The starting design was an 83-residue helical minibinder, modelled against a YchJ-like middle NTF2-like domain-containing protein from unclassified Porticoccaceae.

Target sequence: MVNSCICGNNIAFSSCCEPYLKGSAIPREPEQLMRSRYSAYALGGFGEYLLKTWFPPMAKNLRVSELSEKTQQWIKLDVLGSGHTDTEGWVEFKATYQTNSGKSVMHEKSVFTRIEQQWFYIGGEII

Starting binder: DESRRSVRRQIARIALSIAIELIEIAREELSDESREELLDAIDEHMDYYEELADRDDISEDDVRRAIEKLEEIYDLLEAAKDQ

The binder's first helix lay across the target's strands at W90, K109, V111 and I122 and ran on toward K60. Its third helix reached from the target's T85–T87 loop to F55 and P57. All structures and outcomes here were computed, not measured in experiments. Each round edited the best design so far, called the parent sequence.

## Round 1: position 63

The edit was V to M at position 63, where the binder's valine only grazed target E88. The model suggested that it left affinity far lower than before, and it was dropped. The variant could not be placed reliably on the target. Perhaps the longer methionine lacked room.

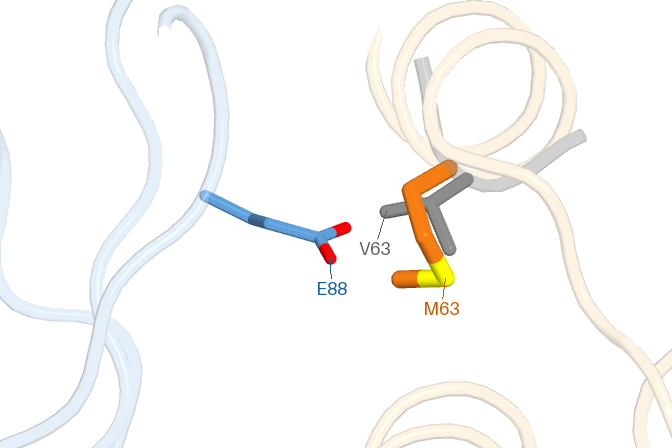
V to M at position 63 near target E88, laid onto the earlier pose, with the old side chain gray, the new one orange and target residues blue. In every panel, a dashed line is a polar contact in that particular model; a bond that most other predictions lack is treated as absent in the text.

## Round 2: position 60

The edit was E to P at position 60, whose glutamate hydrogen-bonded to target T85 and T87. With it introduced, binding was predicted to weaken, so the parent sequence stood. Proline merely brushed target T87 and E88. Its side chain cannot hydrogen-bond, which probably loosened the hold on this loop.

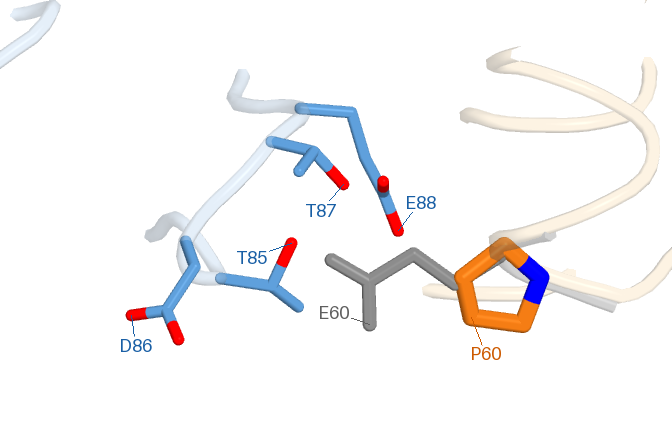
E to P at position 60, with target T85, D86, T87 and E88.

## Round 3: positions 11 and 67

The edits were I to Y at position 11, which rested against target V111 and I122, and I to V at position 67, against target F55. In the prediction, this binder fell far short of the parent sequence and was discarded. No dependable complex emerged. Tyrosine may have crowded a snug site, or valine left a gap; the pair could not separate these explanations.

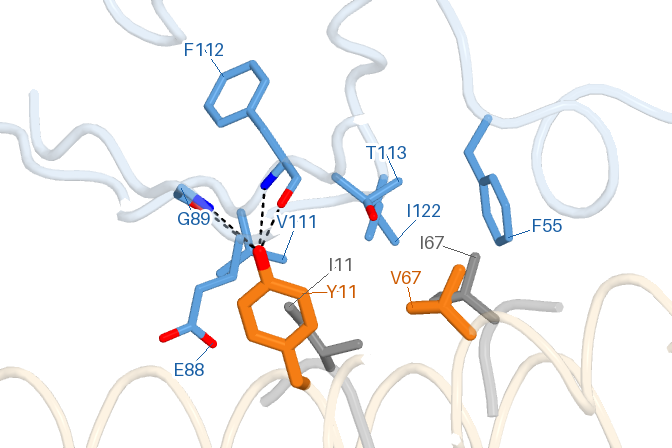
I to Y at position 11 and I to V at position 67, with target F55, V111, I122 and neighbors.

## Round 4: position 7

The edit was V to T at position 7, where valine sat against target W90 and V111. The variant was predicted to associate more readily and became the parent sequence. Threonine kept those contacts and hydrogen-bonded to target K109, while binder S3 now touched target W90. Threonine has nearly valine's shape with a hydroxyl replacing a methyl, which likely suited a spot where nonpolar surface met a lysine.

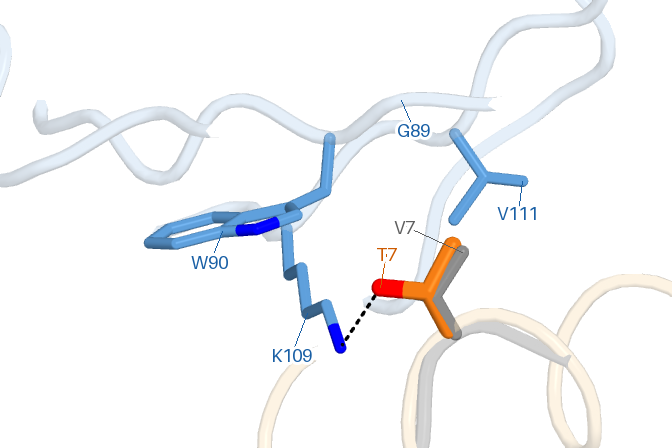
V to T at position 7, with target W90, K109 and V111.

## Round 5: positions 11, 13 and 67

The edits were I to F at position 11, R to Y at position 13 and I to W at position 67. The isoleucines touched target V111, I122 and F55, and the arginine formed a salt bridge with target E125. Modelled affinity came out far lower, and none of the edits was kept. The binding arrangement was too uncertain to read. The aromatic rings may have been too bulky, though no single edit could be blamed.

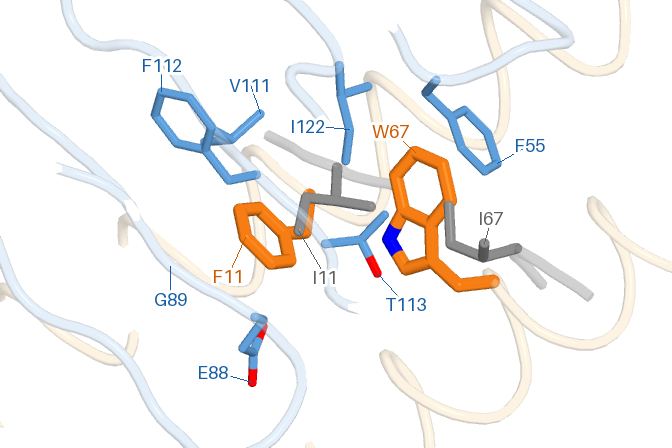
I to F at position 11 and I to W at position 67, with target F55, V111, I122 and neighbors.

## Round 6: position 60

The edit was E to Q at position 60. The glutamate hydrogen-bonded to target T85 and T87 but lay near the like-charged target E88. Binding was expected to weaken greatly, and the parent sequence stayed. Glutamine bonded to both threonines and to E88, yet the binder shifted, and its S6 and T7 lost their hydrogen bonds to target K109. The local contacts did not explain the drop; the displaced first helix may have.

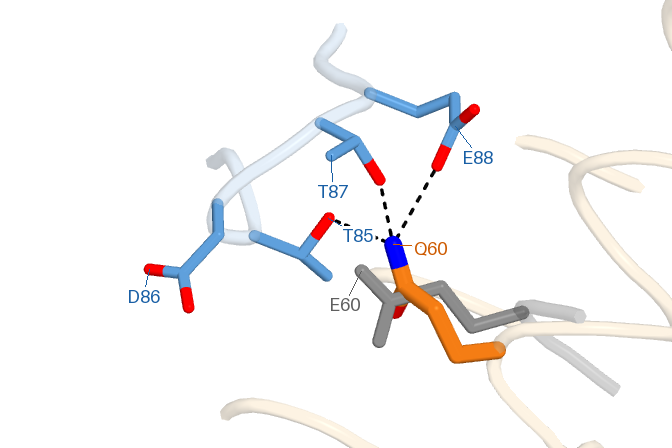
E to Q at position 60, with target T85, T87 and E88.

## Round 7: position 71

The edit was E to D at position 71, which leaned on target F55. This binder was predicted to perform about like the parent sequence, which was retained. Aspartate still reached F55, so the extra length of glutamate apparently mattered little.

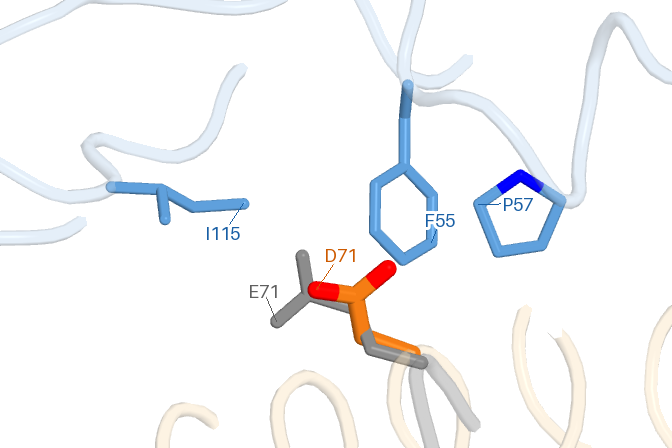
E to D at position 71, with target F55, P57 and I115.

## Round 8: positions 14 and 25

The edits were I to L at position 14, which contacted target M58, I122 and G123, and I to D at position 25, beside target K60. The computed result was a binder that associated more readily, and both edits were carried forward. Leucine kept I122 and G123 but not M58. Aspartate formed a salt bridge with K60, while binder E21 lost its own. An acid plausibly suited the lysine better than isoleucine had, but either edit could have supplied the gain.

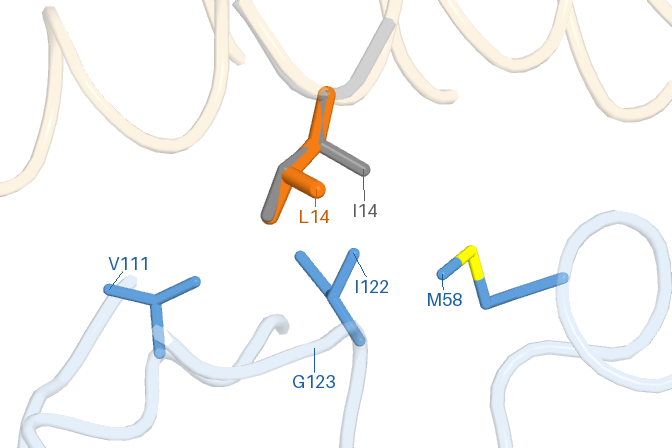
I to L at position 14, with target M58, V111, I122 and G123.

## Round 9: position 10

The edit was Q to K at position 10, where glutamine hydrogen-bonded to the backbone of target K109 and touched target V111. The model put affinity far below that of the parent sequence, so the edit was rejected. Lysine touched target K109, V111 and E125 and formed a salt bridge with E125, but its positive charge sat close to K109. Repulsion probably outweighed the new ion pair.

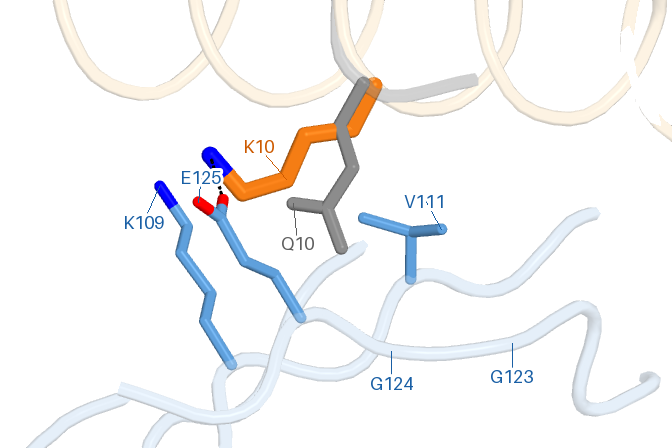
Q to K at position 10, with target K109, V111 and E125.

## Round 10: positions 8 and 14

The edits were R to H at position 8, salt-bridged to target E88, and L to P at position 14, against target I122 and G123. Together they were predicted to weaken binding sharply and were set aside. The binder moved: histidine only skimmed target T85, proline lay against target K109 and V111, and binder S6 and T7 stopped bonding to K109. A proline in mid-helix and the lost salt bridge were both plausible causes.

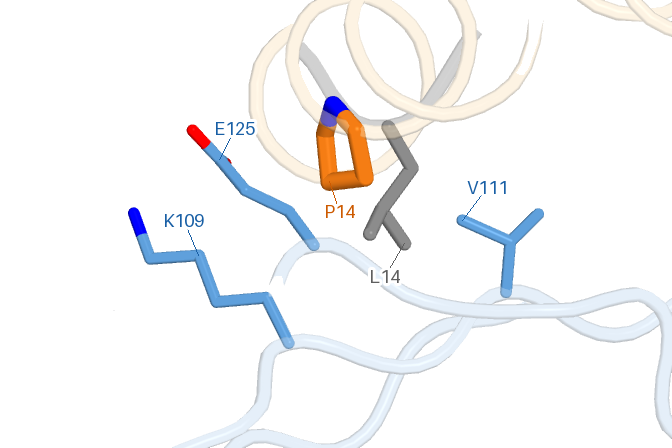
L to P at position 14, with the old binder laid onto the new pose and target K109, V111 and E125.

## Round 11: position 60

The edit was E to V at position 60, again replacing the hydrogen-bond partner of target T85 and T87. In the model, this binder underperformed the parent sequence and went no further. Valine made only glancing contact with target T87 and E88, although binder R64 now touched T87. Losing the hydrogen bonds probably hurt, but glutamine had kept them and done worse, so glutamate's charge may also have helped position the binder.

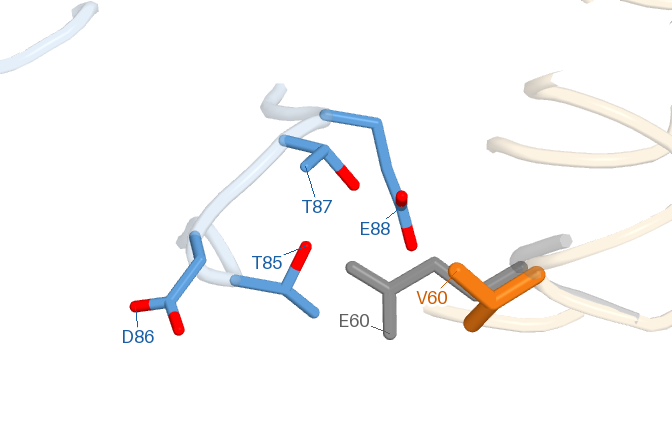
E to V at position 60, with target T85, T87 and E88.

## Round 12: positions 3, 10 and 70

The edits were S to Q at position 3, Q to M at position 10 and L to A at position 70. Serine touched target W90, glutamine met target V111 and the K109 backbone, and leucine lay against target F55. The variant was predicted to associate more readily and became the parent sequence.

Binder Q3 kept W90 and hydrogen-bonded to K109, M10 stretched across target K109, V111, G124 and E125, and A70 still touched F55. Binder E21 also regained its salt bridge with target K60. Methionine may have filled the site without the repulsion lysine brought, but the credit belonged to the edits as a group.

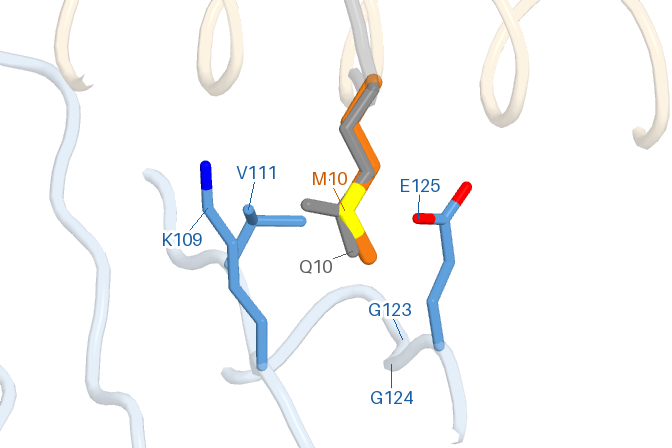
Q to M at position 10, with target K109, V111, G124 and E125.

## Round 13: positions 11 and 70

The edits were I to M at position 11, against target V111 and I122, and A to E at position 70, against target F55. The model suggested far lower affinity, and the parent sequence was unchanged. It offered no trustworthy placement. Methionine may have fitted less well than branched isoleucine, or glutamate may have been partly buried beside the aromatic ring.

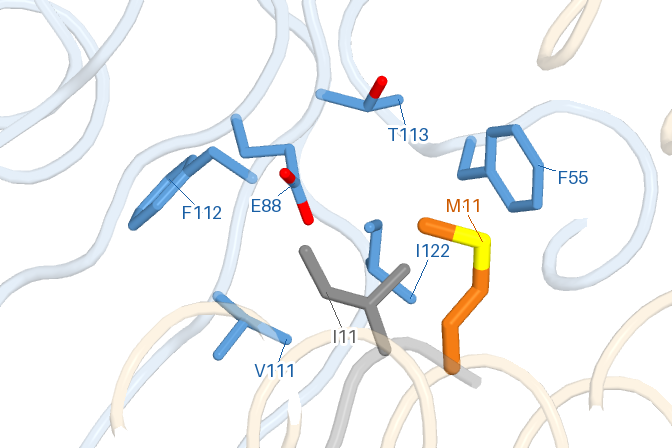
I to M at position 11, with target V111, I122 and neighbors.

## Round 14: positions 13 and 21

The edits were R to Y at position 13 and E to D at position 21, residues salt-bridged to target E125 and K60 respectively. With both introduced, binding was expected to weaken, so neither was kept. Neither new side chain held a lasting contact with the target. Tyrosine lacked the positive charge and aspartate probably lacked the reach, though their shares of the loss were unknown.

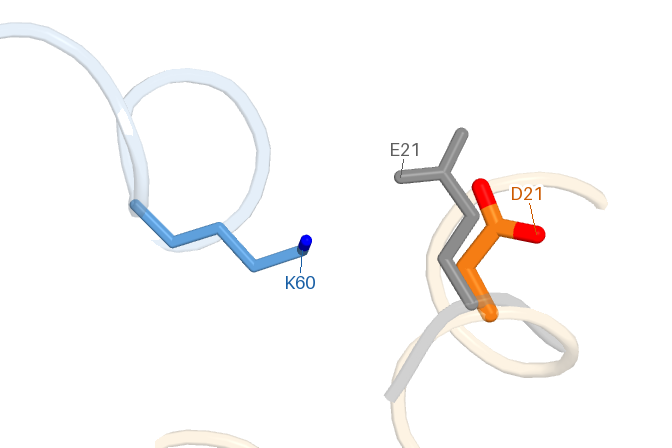
E to D at position 21, with target K60.

## Round 15: positions 3 and 60

The edits were Q to T at position 3, which met target W90 and K109, and E to W at position 60, bonded to target T85 and T87. This binder was predicted to trail the parent sequence by a wide margin and was dropped. Its position on the target was uncertain. Tryptophan may have suited the polar loop poorly, and threonine may have been too short to reach K109.

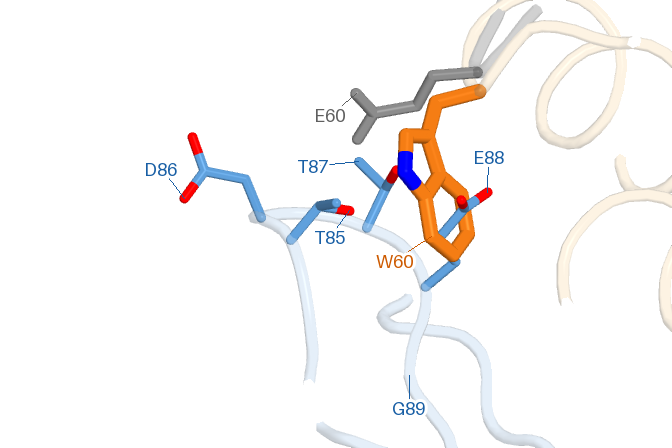
E to W at position 60, laid onto the earlier pose, with target T85, T87 and E88.

## Round 16: positions 7 and 67

The edits were T to I at position 7, which touched target W90 and V111 and bonded to target K109, and I to R at position 67, against target F55. The variant was modelled as associating far less readily, so the parent sequence remained. No convincing complex was found. Isoleucine removed the hydroxyl and arginine brought charge to a nonpolar contact; either might have been responsible.

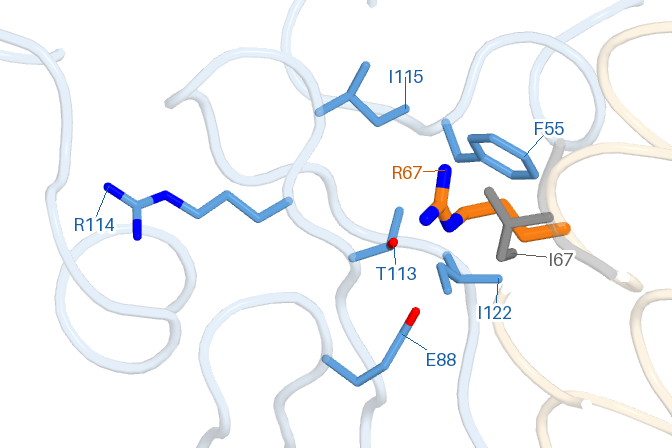
I to R at position 67, with target F55, I115, I122 and neighbors.

## Round 17: positions 11, 14 and 22

The edits were I to Q at position 11, L to W at position 14 and L to Q at position 22. The old side chains touched target V111 and I122, I122 and G123, and K60, respectively. Predicted affinity was far lower, and the edits were discarded. The binder could not be positioned with confidence. Added polarity and bulk may have disrupted the nonpolar center of the interface, but the effects were inseparable.

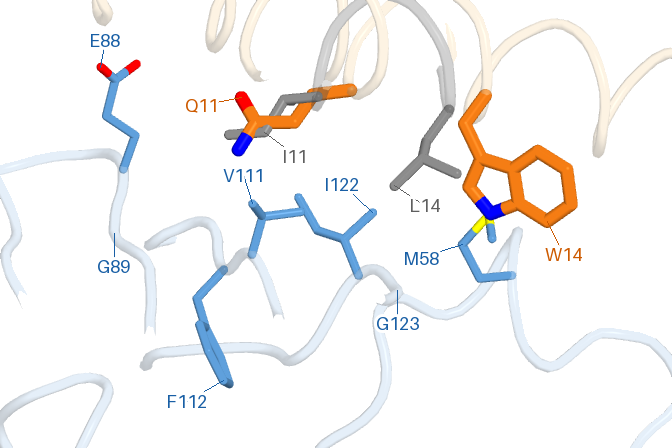
L to W at position 14 and I to Q at position 11, laid onto the earlier pose, with target V111, I122, G123 and neighbors.

## The final design and the target's preferences

The best design came from round 12 and carried Q3, T7, M10, L14, D25 and A70 in place of the starting residues. It was predicted to bind far better than the start, with a confidently modelled interface.

Final binder: DEQRRSTRRMIARLALSIAIELIEDAREELSDESREELLDAIDEHMDYYEELADRDDISEDDVRRAIEKAEEIYDLLEAAKDQ

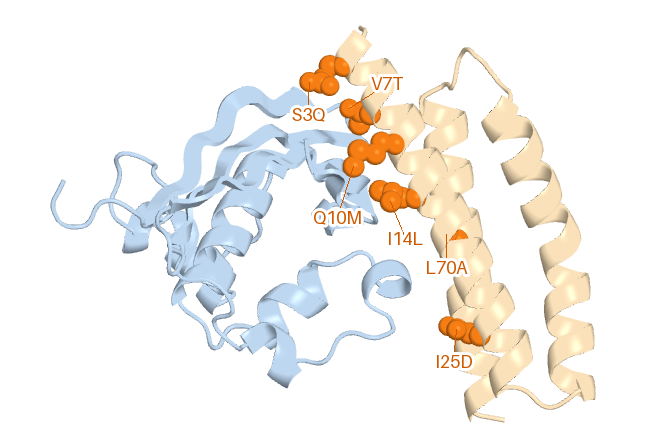
The final complex, with the target pale blue, the binder pale orange and side chains that differ from the start as orange spheres.

The predictions favored a nonpolar center, with binder M10, I11 and L14 over target V111, I122 and G123, and binder I67 against target F55. Every variant changing position 11 or 67 did far worse, though always with other edits present.

Around that center, they favored neutral hydrogen-bonding side chains at binder positions 3, 6 and 7 for target K109; threonine at 7 was the only gain traced to a single edit. The preferred design paired binder R8 and R13 with target E88 and E125, and binder E21 and D25 with target K60. At binder position 60, facing target T85 and T87, glutamate beat every replacement tried.

The predictions argued against lysine at binder position 10 and methionine at 63 and, less directly, against proline within the first helix or large aromatic rings at positions 11, 14 and 67.